Nanobody design against a phosphoribulokinase/uridine kinase domain-containing protein

The target is a phosphoribulokinase/uridine kinase domain-containing protein from Bacilli.

Target sequence: MINKTTDKTFLLGIDGCGGAGKSTLAQAFKEVDANNVTVIHMDDFYKPSILREPEKKEEIGGNWDCERVKKQILLPLSKNQSTKYQRYDWNRDELAEWHDVPAGGLVVIEGCYSLINNLNEFYDYKIWVDTPRDLRLSRGIERDGEGNRHLWEDLWMPAEEQYIREQQPLKTVDLRVDGTGKESDIKNLELTFL

Starting nanobody, numbered sequentially along the chain: EVKLVESGGGLVQPGGSLRLSCAASGSFSSFYAEGWYRQTPGKQRDLVADIINATKINYGDSVKGRFTISRDNTKNTVYLQMNSLKPEDTAVYYCYGVRGPRGIYWGQGTQVTVSS

The predicted pose of the binder on its target:
């Protein structure tokens, strides 16, 4: 049960490789108490191309604007202050409309790289969704089409593997969740946050 | 908004050459990857060639050594030079560009037919 009347906003990070099931888990939290849970997607925090720095192209998670996540979301909410953020529009390659984020409840940041080193310490609780590589790949191809297989195998997955290897986010998490099934232990997770 | 327009397709004899061009309404420098797929009748789209991070070039196994991909940033255009063409290369060739995991864009395709 999420208590929105506390003096604190609870910050939950959900990370895992692409195709792991992070969005499904985040949505499960929202469905438990929609009025007191806000889900924020890391993919809303991509950098417009005009702001990208070519010399940093090999930086882990470098195309995600972690400073904007920190400034627009994590810092204000860590002080129990309501905030707002701009969504990155993938088709326009620019920042778009503002979204309000109320303080005092559960705020879930979900997506690959959400537990990256410069964001990691802001969270009150950290979850990693584990799913075997072959299943993550098949889910990605189902979403994106067979023609995009090489993008998963040569771009997305190697970058995620480098992240895991170099920053070891799995050593920082409070819970690892099995992303292979449709059923989650959502009831047990609710008790964790009470 | 991203638009990709292919040109340069057509009919060519076996052993001949064609050069395909793909012009983008946005800059290719904003993409992680750009390149070419083809679709033969009754099959899925297959990778022909792409450029990743402006430096890594991949080729499909059936075209290695015969096709060359290149990019001209001043013309905002990606090229596919196709040499030693075979009937098996007959397909619709699609330009594509990748901005990131949620941004994958396709052209409308250009027909290449290799026949005597």
């Amino acid at each position: 049960m999420i208590n929105k009347t506390t003096d604190k906003t609870f910050l939950l990070g959900i990370d895992g490789c692409g195709g792991a099931g992070k969005s499904t888990l985040a949505q499960a939290f929202k469905e438990v108490d929609a009025n007191n849970v806000t889900v924020i997607h890391m993919d809303d925090f991509y950098k417009p191309s005009i702001l990208r720095e070519p010399e940093k192209k090999e930086e882990i998670g470098g195309n995600w604007d972690c400073e904007r996540v920190k400034k627009q979301i994590l810092l204000p909410l860590s002080k129990n202050q309501s905030t707002k953020y701009q969504r990155y529009d993938w088709n326009r390659d620019e920042l778009a409309e503002w979204h309000d984020v109320p303080a005092g409840g559960l705020v879930v940041i979900e997506g690959c790289y959400s537990l990256i080193n410069n964001l990691n310490e802001f969270y009150d609780y950290k979850i990693w969704v584990d799913t075997p590589r072959d299943l993550r790949l098949s889910r990605g191809i189902e979403r994106d089409g067979e023609g995009n297989r090489h993008l998963w195998e040569d771009l997305w997955m190697p970058a995620e593997e480098q992240y895991i290897r170099e920053q070891q986010p799995l050593k920082t998490v409070d819970l690892r969740v099995d992303g292979t099934g449709k059923e989650s232990d959502i009831k047990n997770l609710e008790l964790t946050f009470l | 908004e991203v638009k990709l327009v292919e040109s340069g397709g057509g009919l060519v004899q076996p052993g001949g050459s064609l050069r395909l061009s793909c012009a983008a309404s946005g800059s290719f420098s904003s993409f992680y990857a750009e390149g070419w797929y083809r679709q033969t009748p009754g099959k899925q789209r297959d990778l022909v060639a792409d450029i990743i991070n402006a430096t890594k070039i991949n080729y499909g196994d059936s075209v290695k050594g015969r096709f060359t991909i290149s990019r001209d940033n001043t013309k905002n255009t990606v090229y596919l030079q196709m040499n030693s063409l075979k009937p098996e290369d007959t397909a619709v060739y699609y330009c594509y560009g990748v901005r990131g995991p949620r941004g994958i864009y396709w052209g409308q395709g250009t027909q290449v037919t290799v026949s005597s």

All structures and effects described here are computed predictions, and real binding may differ.

With S30L+P101G in the binder, predicted binding comes out far weaker than for the starting nanobody, which remains the template, meaning the best design so far. Originally, the backbone of S30 in CDR1 hydrogen-bonds to target R52, while P101 in CDR3 rests against target W64, W90 and W156 and forms a backbone hydrogen bond to target R143. Glycine removes the ring and frees the loop, but the variant cannot be placed reliably, so the cause is uncertain.

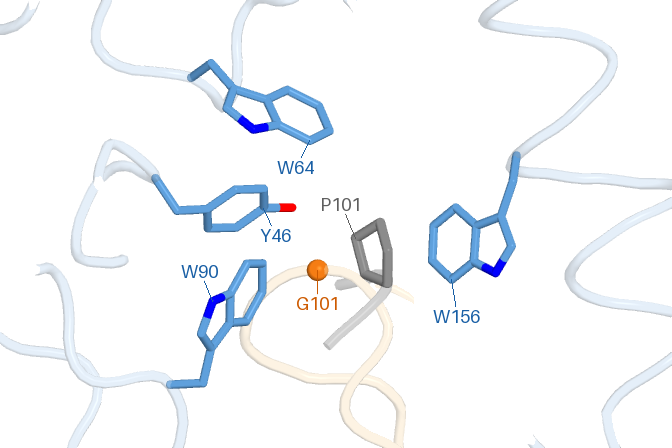
P101G laid onto the template's pose, with the old side chain gray, the new one orange, and target Y46, W64, W90 and W156 blue. Dashes in these pictures mark polar contacts in a single prediction; the text counts only contacts that most of the models share.

Y96K+R99K yields a binder predicted to grip the target less firmly than the template, and it is set aside. In CDR3, K96 hydrogen-bonds to target N148, whereas tyrosine reached target H150. K99 keeps the salt bridge to target D93 but loses arginine's hydrogen bond to the backbone of target W90. Preserving a charge does not preserve every interaction.

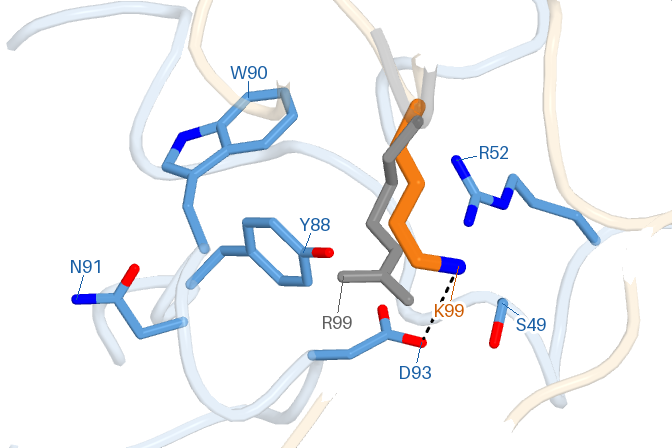
R99K with target S49, R52, Y88, W90, N91 and D93.

In the S30L+Y32Q variant, predicted recognition of the target improves, and this becomes the template. L30 exchanges the backbone bond to target R52 for side-chain contact with target S49. Nearby in CDR1, Y32 lay against target Y46, N63 and W156; the slimmer glutamine meets target L155 and hydrogen-bonds to W156. The loop may settle better this way, though the credit belongs to the pair. Since leucine is tolerated here, P101G becomes the likelier cause of the first design's decline.

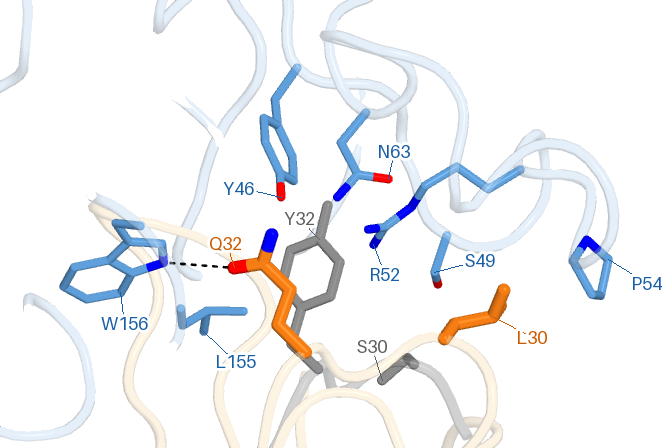
Y32Q and S30L with target Y46, S49, R52, P54, N63, L155 and W156.

The predicted grip of the K56N+G103L variant loosens sharply, so the template stays. Asparagine gives up the salt bridge from K56 in CDR2 to target D154. In CDR3, G103 only grazed target W90, whereas leucine presses against target Y46, Y88 and W90. Meanwhile, binder I104 leaves target W156, and binder Y105 loses its hydrogen bond to the W90 backbone. The added bulk may displace its neighbors.

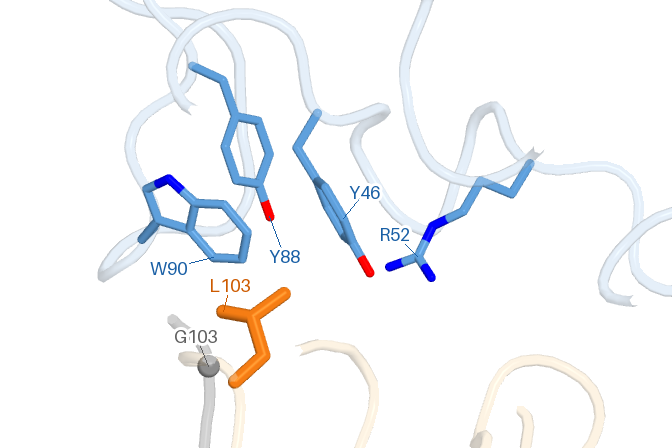
G103L with target Y46, R52, Y88 and W90.

Predicted binding strength for the A33M+R102I+Y105F variant seems far lower than for the template, and it is dropped. A33 in CDR1 sat at the fringe of target L151, R102 in CDR3 lay against target D43 and W90, and Y105 bonded to the W90 backbone. The mutations add bulk, remove a charge beside an acidic residue and delete a hydroxyl. With no dependable modelled pose, these possible costs cannot be separated.

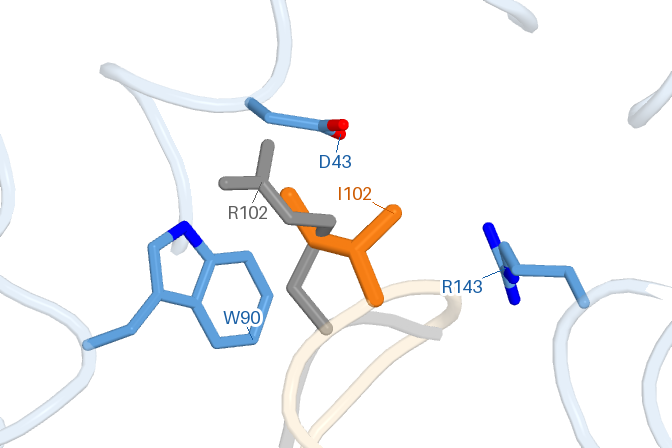
R102I with target D43, W90 and R143.

Introducing N53F+K56R is expected to lower binding, leaving the template unchanged. In CDR2, phenylalanine settles against target L155, which N53 hardly reached, but binder I52 loses its own contact with that leucine. R56, although still positive, fails to keep the salt bridge to target D154. The new hydrophobic contact appears merely to replace an existing one.

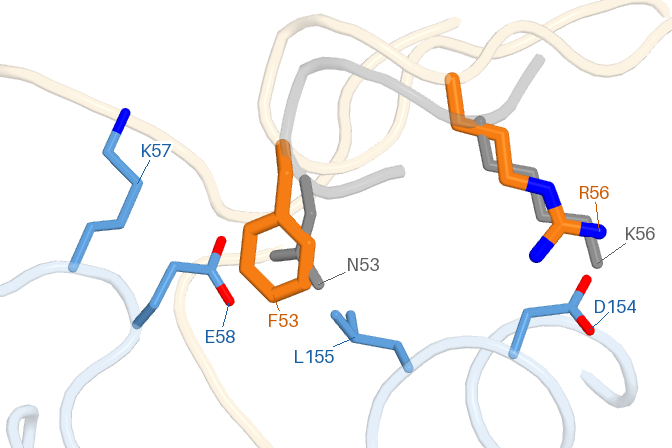
N53F and K56R with target K57, E58, D154 and L155.

With L30M+K56Q, predicted binding comes out about equal to the template, which is retained. Flexible methionine extends the contact at position 30 from target S49 to target R52 and P54, with a backbone hydrogen bond to R52. Glutamine loses the salt bridge to target D154. Either the effects cancel or both are small, so that bridge alone is unlikely to explain the large decline with K56N+G103L.

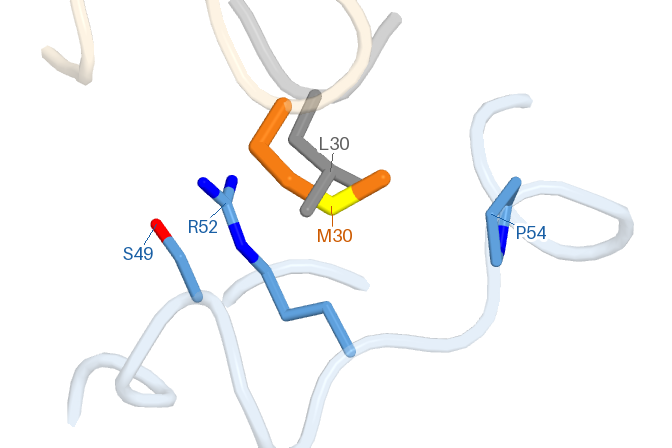
L30M with target S49, R52 and P54.

F31Y+R99L yields a binder predicted to grip more firmly, and it takes over as the template. F31 in CDR1 had no lasting contact, whereas Y31 hydrogen-bonds through its backbone to target K57. R99 formed a salt bridge with target D93 but also sat near the positive target R52. Leucine removes both attraction and repulsion, nestles against target S49 and D93, and makes backbone hydrogen bonds to target Y46 and R52. A neutral side chain plausibly suits this patch of mixed charge, though Y31 may share the credit.

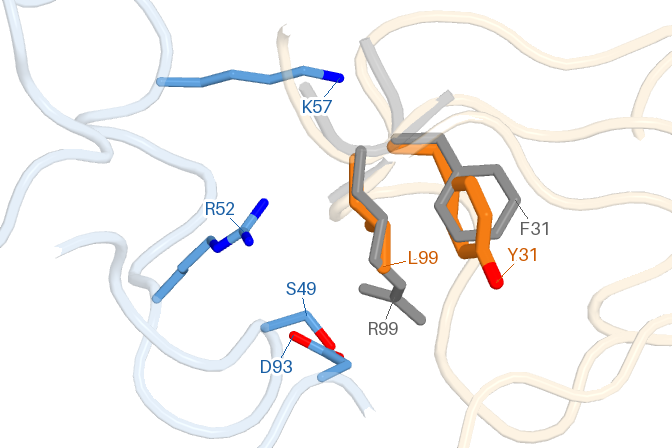
R99L and F31Y with target S49, R52, K57 and D93.

In the N58H+P101G variant, predicted recognition is poorer than in the template, and neither mutation is kept. Histidine in CDR2 lies against target H150 and D154 and hydrogen-bonds to D154, where asparagine scarcely reached either. Glycine trades proline's contact with target Y46, W64, W90 and W156 for backbone bonds to Y46 and W156. Binder Q32 and L99 also lose hydrogen bonds, so the rearrangement may outweigh what histidine adds.

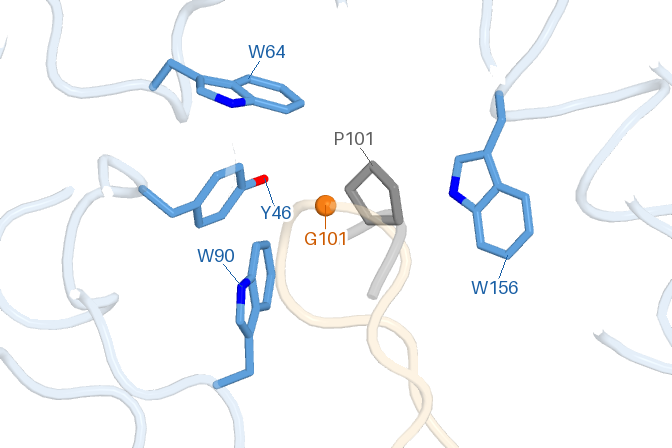
P101G with target Y46, W64, W90 and W156.

The predicted grip of the N53D+V98M+G100R variant loosens greatly, and the template stands. N53 lay at the edge of target K57, E58 and L155. In CDR3, V98 fitted against target L151 and W156, and G100 skimmed target Y46, W90 and W156. Longer side chains could crowd this aromatic surface, but the model finds no trustworthy placement with which to check that idea.

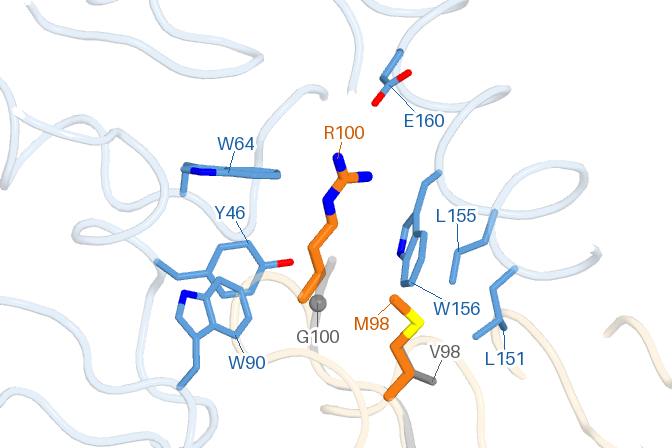
G100R and V98M laid onto the template's pose, with target Y46, W64, W90, L151, L155, W156 and E160.

Predicted binding strength for the P101G+G103Y variant seems level with the template, which stays in place. G101 again replaces proline's ring contacts with backbone bonds to target Y46 and W156. Y103 now leans on target W90, which glycine only brushed. That aromatic contact may make up for the missing proline.

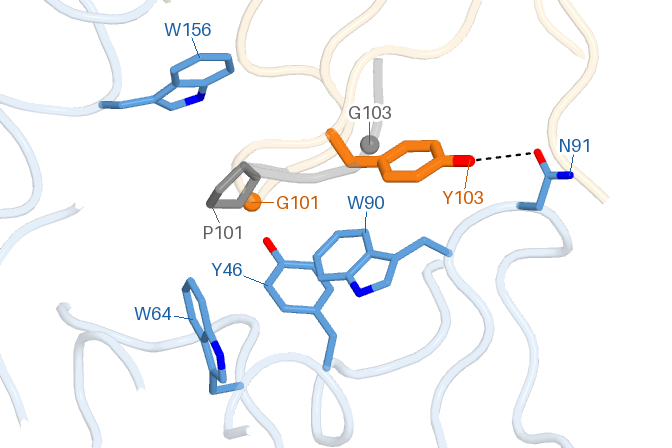
P101G and G103Y with target Y46, W64, W90, N91 and W156.

Introducing A54E+N58H+G103Y is expected to raise binding, and all three mutations enter the template. In CDR2, where A54 had no stable partner, glutamate forms a salt bridge with target K57. H58 again engages target H150 and D154. Y103 lies against target W90 and N91, hydrogen-bonding to the latter. Binder Q32 loses its hydrogen bonds, but the additions apparently compensate. H58 and Y103 previously appeared only alongside P101G, which may have masked their value, although E54 could also account for the gain.

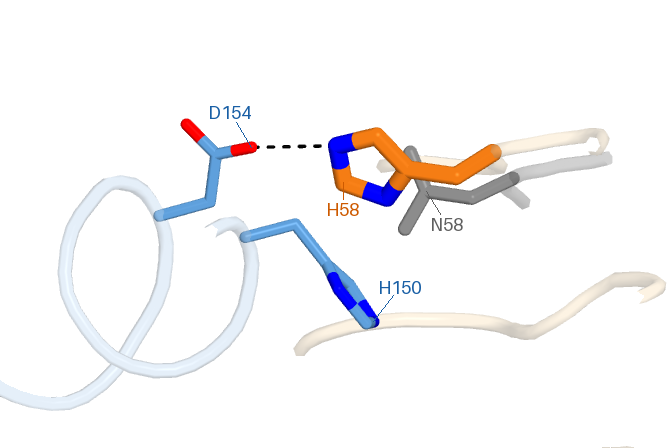
N58H with target H150 and D154.

With H58T+L99N, predicted binding comes out weaker than for the template, so both are discarded. The short threonine largely loses histidine's hold on target H150 and D154. Asparagine hydrogen-bonds to target R52 and Y88 and touches target W90, but gives up leucine's contact with target S49 and its backbone bond to target Y46. Binder Y31 also lets go of target K57. The new polar contacts seem not to repay these losses.

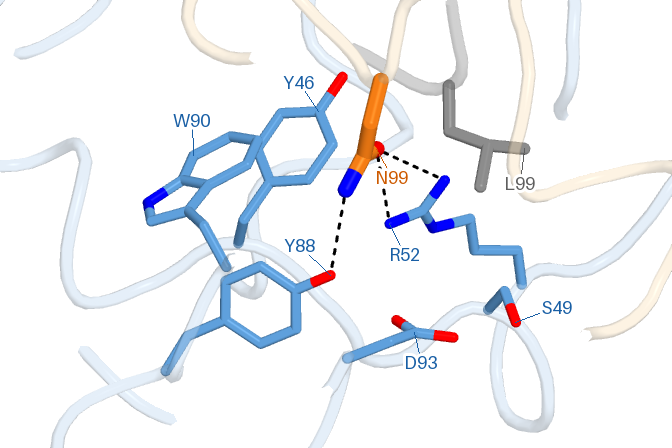
L99N with target Y46, S49, R52, Y88, W90 and D93.

K56L+P101G yields a binder predicted to grip about as firmly as the template, which is kept. Leucine still touches target D154, without lysine's salt bridge. G101 once more bonds to target Y46 and W156 through its backbone, while binder R102 loses its salt bridge to target D43. The contacts do not explain why these losses cost so little. Both level results with G101 include Y103, hinting that the tyrosine makes proline less necessary.

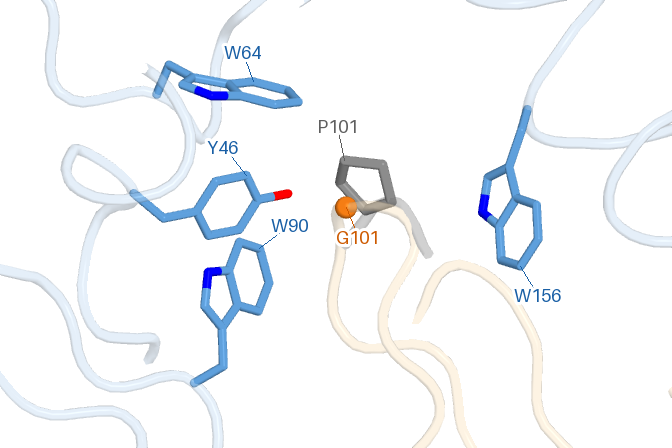
P101G with target Y46, W64, W90 and W156.

In the G100V+P101W variant, predicted recognition is much poorer, and the template is unchanged. Valine pushes against target Y46, R52, Y88 and W90, far beyond glycine's light touch. Tryptophan keeps proline's contact with target Y46 and W64, leaves W90, and reaches target Y113, W156 and E160. However, binder L99 loses its backbone bond to Y46, and binder R102 its salt bridge to target D43. More contact can accompany a worse fit, here perhaps because the bulk distorts the CDR3 tip.

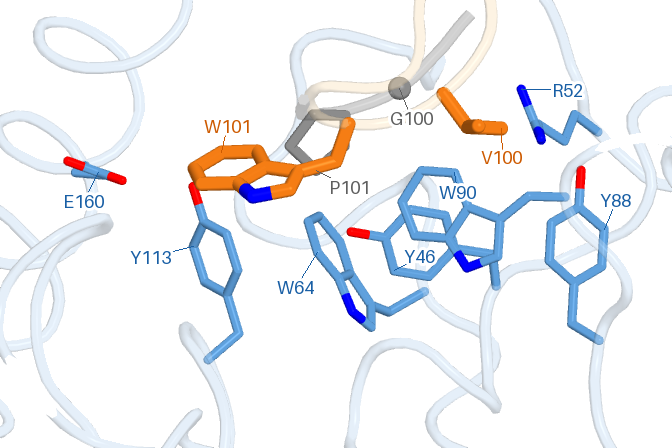
P101W and G100V with target Y46, R52, W64, Y88, W90, Y113 and E160.

The predicted grip of the Y31R+Y96V variant loosens, and it is not carried forward. Y31 made a backbone bond to target K57, and Y96 lay against target L151, but neither replacement holds a consistent contact. Binder S29 also loses its backbone bond to K57. Arginine may be unwelcome near that lysine, and valine is probably too short to reach the leucine.

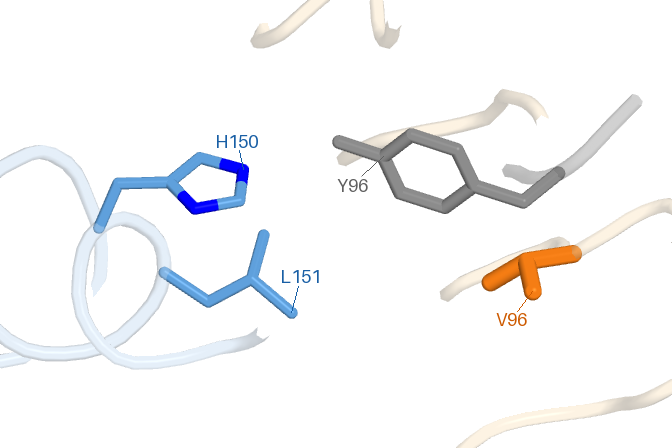
Y96V with target H150 and L151.

Predicted binding strength for the Q32D+Y105K variant seems far lower than for the template, which again stays. Aspartate touches target L155 as glutamine did, but places a charge against a hydrophobic side chain. Lysine loses tyrosine's hydrogen bond to the backbone of target W90 and finds no steady replacement. Binder V2 also parts from target D93, and binder Y96 from target L151. Either mutation could drive the decline.

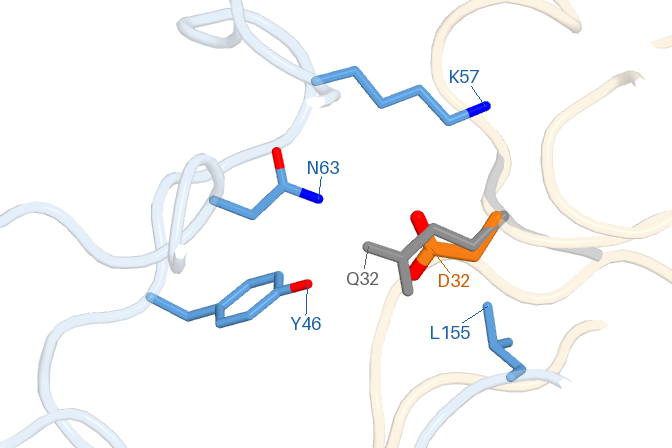
Q32D with target Y46, K57, N63 and L155.

Introducing V98I+Y105F is expected to lower binding, so the template is retained. Isoleucine adds target L151 to valine's contacts with target L155 and W156, but binder Y96 and I104 both lose L151. Phenylalanine lacks the hydroxyl for bonding to the target W90 backbone and is left in only glancing contact. Every design replacing Y105 fares worse, which suggests that this bond matters, although each carries other mutations too.

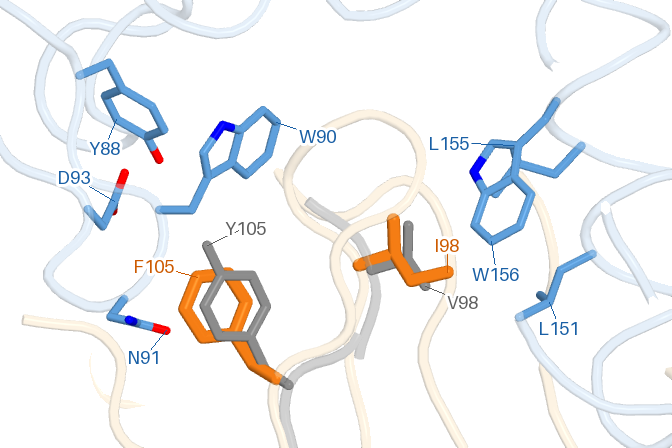
V98I and Y105F with target Y88, W90, N91, D93, L151, L155 and W156.

The best design overall is therefore the template that carries S30L+F31Y+Y32Q+A54E+N58H+R99L+G103Y. It is predicted to bind far better than the starting nanobody, with a confidently modelled interface.

Final sequence: EVKLVESGGGLVQPGGSLRLSCAASGSFSLYQAEGWYRQTPGKQRDLVADIINETKIHYGDSVKGRFTISRDNTKNTVYLQMNSLKPEDTAVYYCYGVLGPRYIYWGQGTQVTVSS

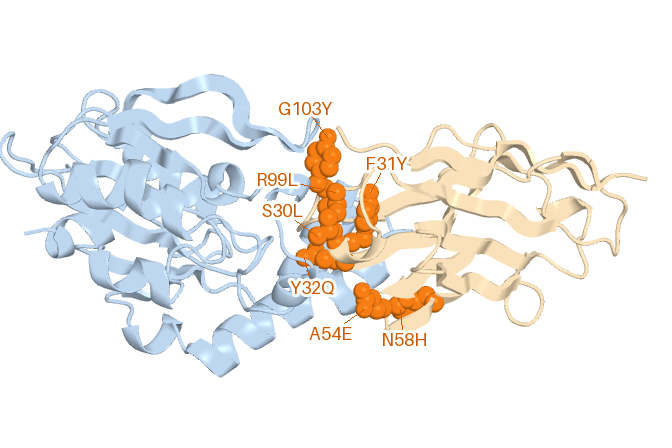
The final complex, with the target pale blue, the binder pale orange, and side chains that differ from the start as orange spheres.

The predictions favor a compact CDR3 tip against the target's aromatic Y46, W64 and W90. In the binder, that means glycine at 100, proline at 101, and tyrosines at 103 and 105 to hydrogen-bond with target N91 and the W90 backbone. Binder R102 pairs with target D43, and leucine at 99 suits the mixed charges around target R52 and D93.

Along the target's helical stretch from H150 to W156, the predictions favor binder Y96, V98, I104, I52 and Q32 covering the hydrophobic L151, L155 and W156. Binder D50 and H58 supply hydrogen bonds to target H150 and D154, while framework Y37 and L47 meet target G147 and H150 respectively. Toward target S49 to K57, the preferred binder residues are leucine or methionine at 30, tyrosine at 31, and glutamate at 54 to pair with the lysine. The charge at binder position 56 appears negotiable.

The predictions disfavor larger side chains at binder positions 53, 98 and 100, tryptophan at 101, leucine at 103, new charges at 31 or 32, and replacing Y96 or Y105. Because these mutations were tested in combinations, each preference is an inference. In general, the predictions favor additions that leave CDR3's existing hydrogen bonds in place.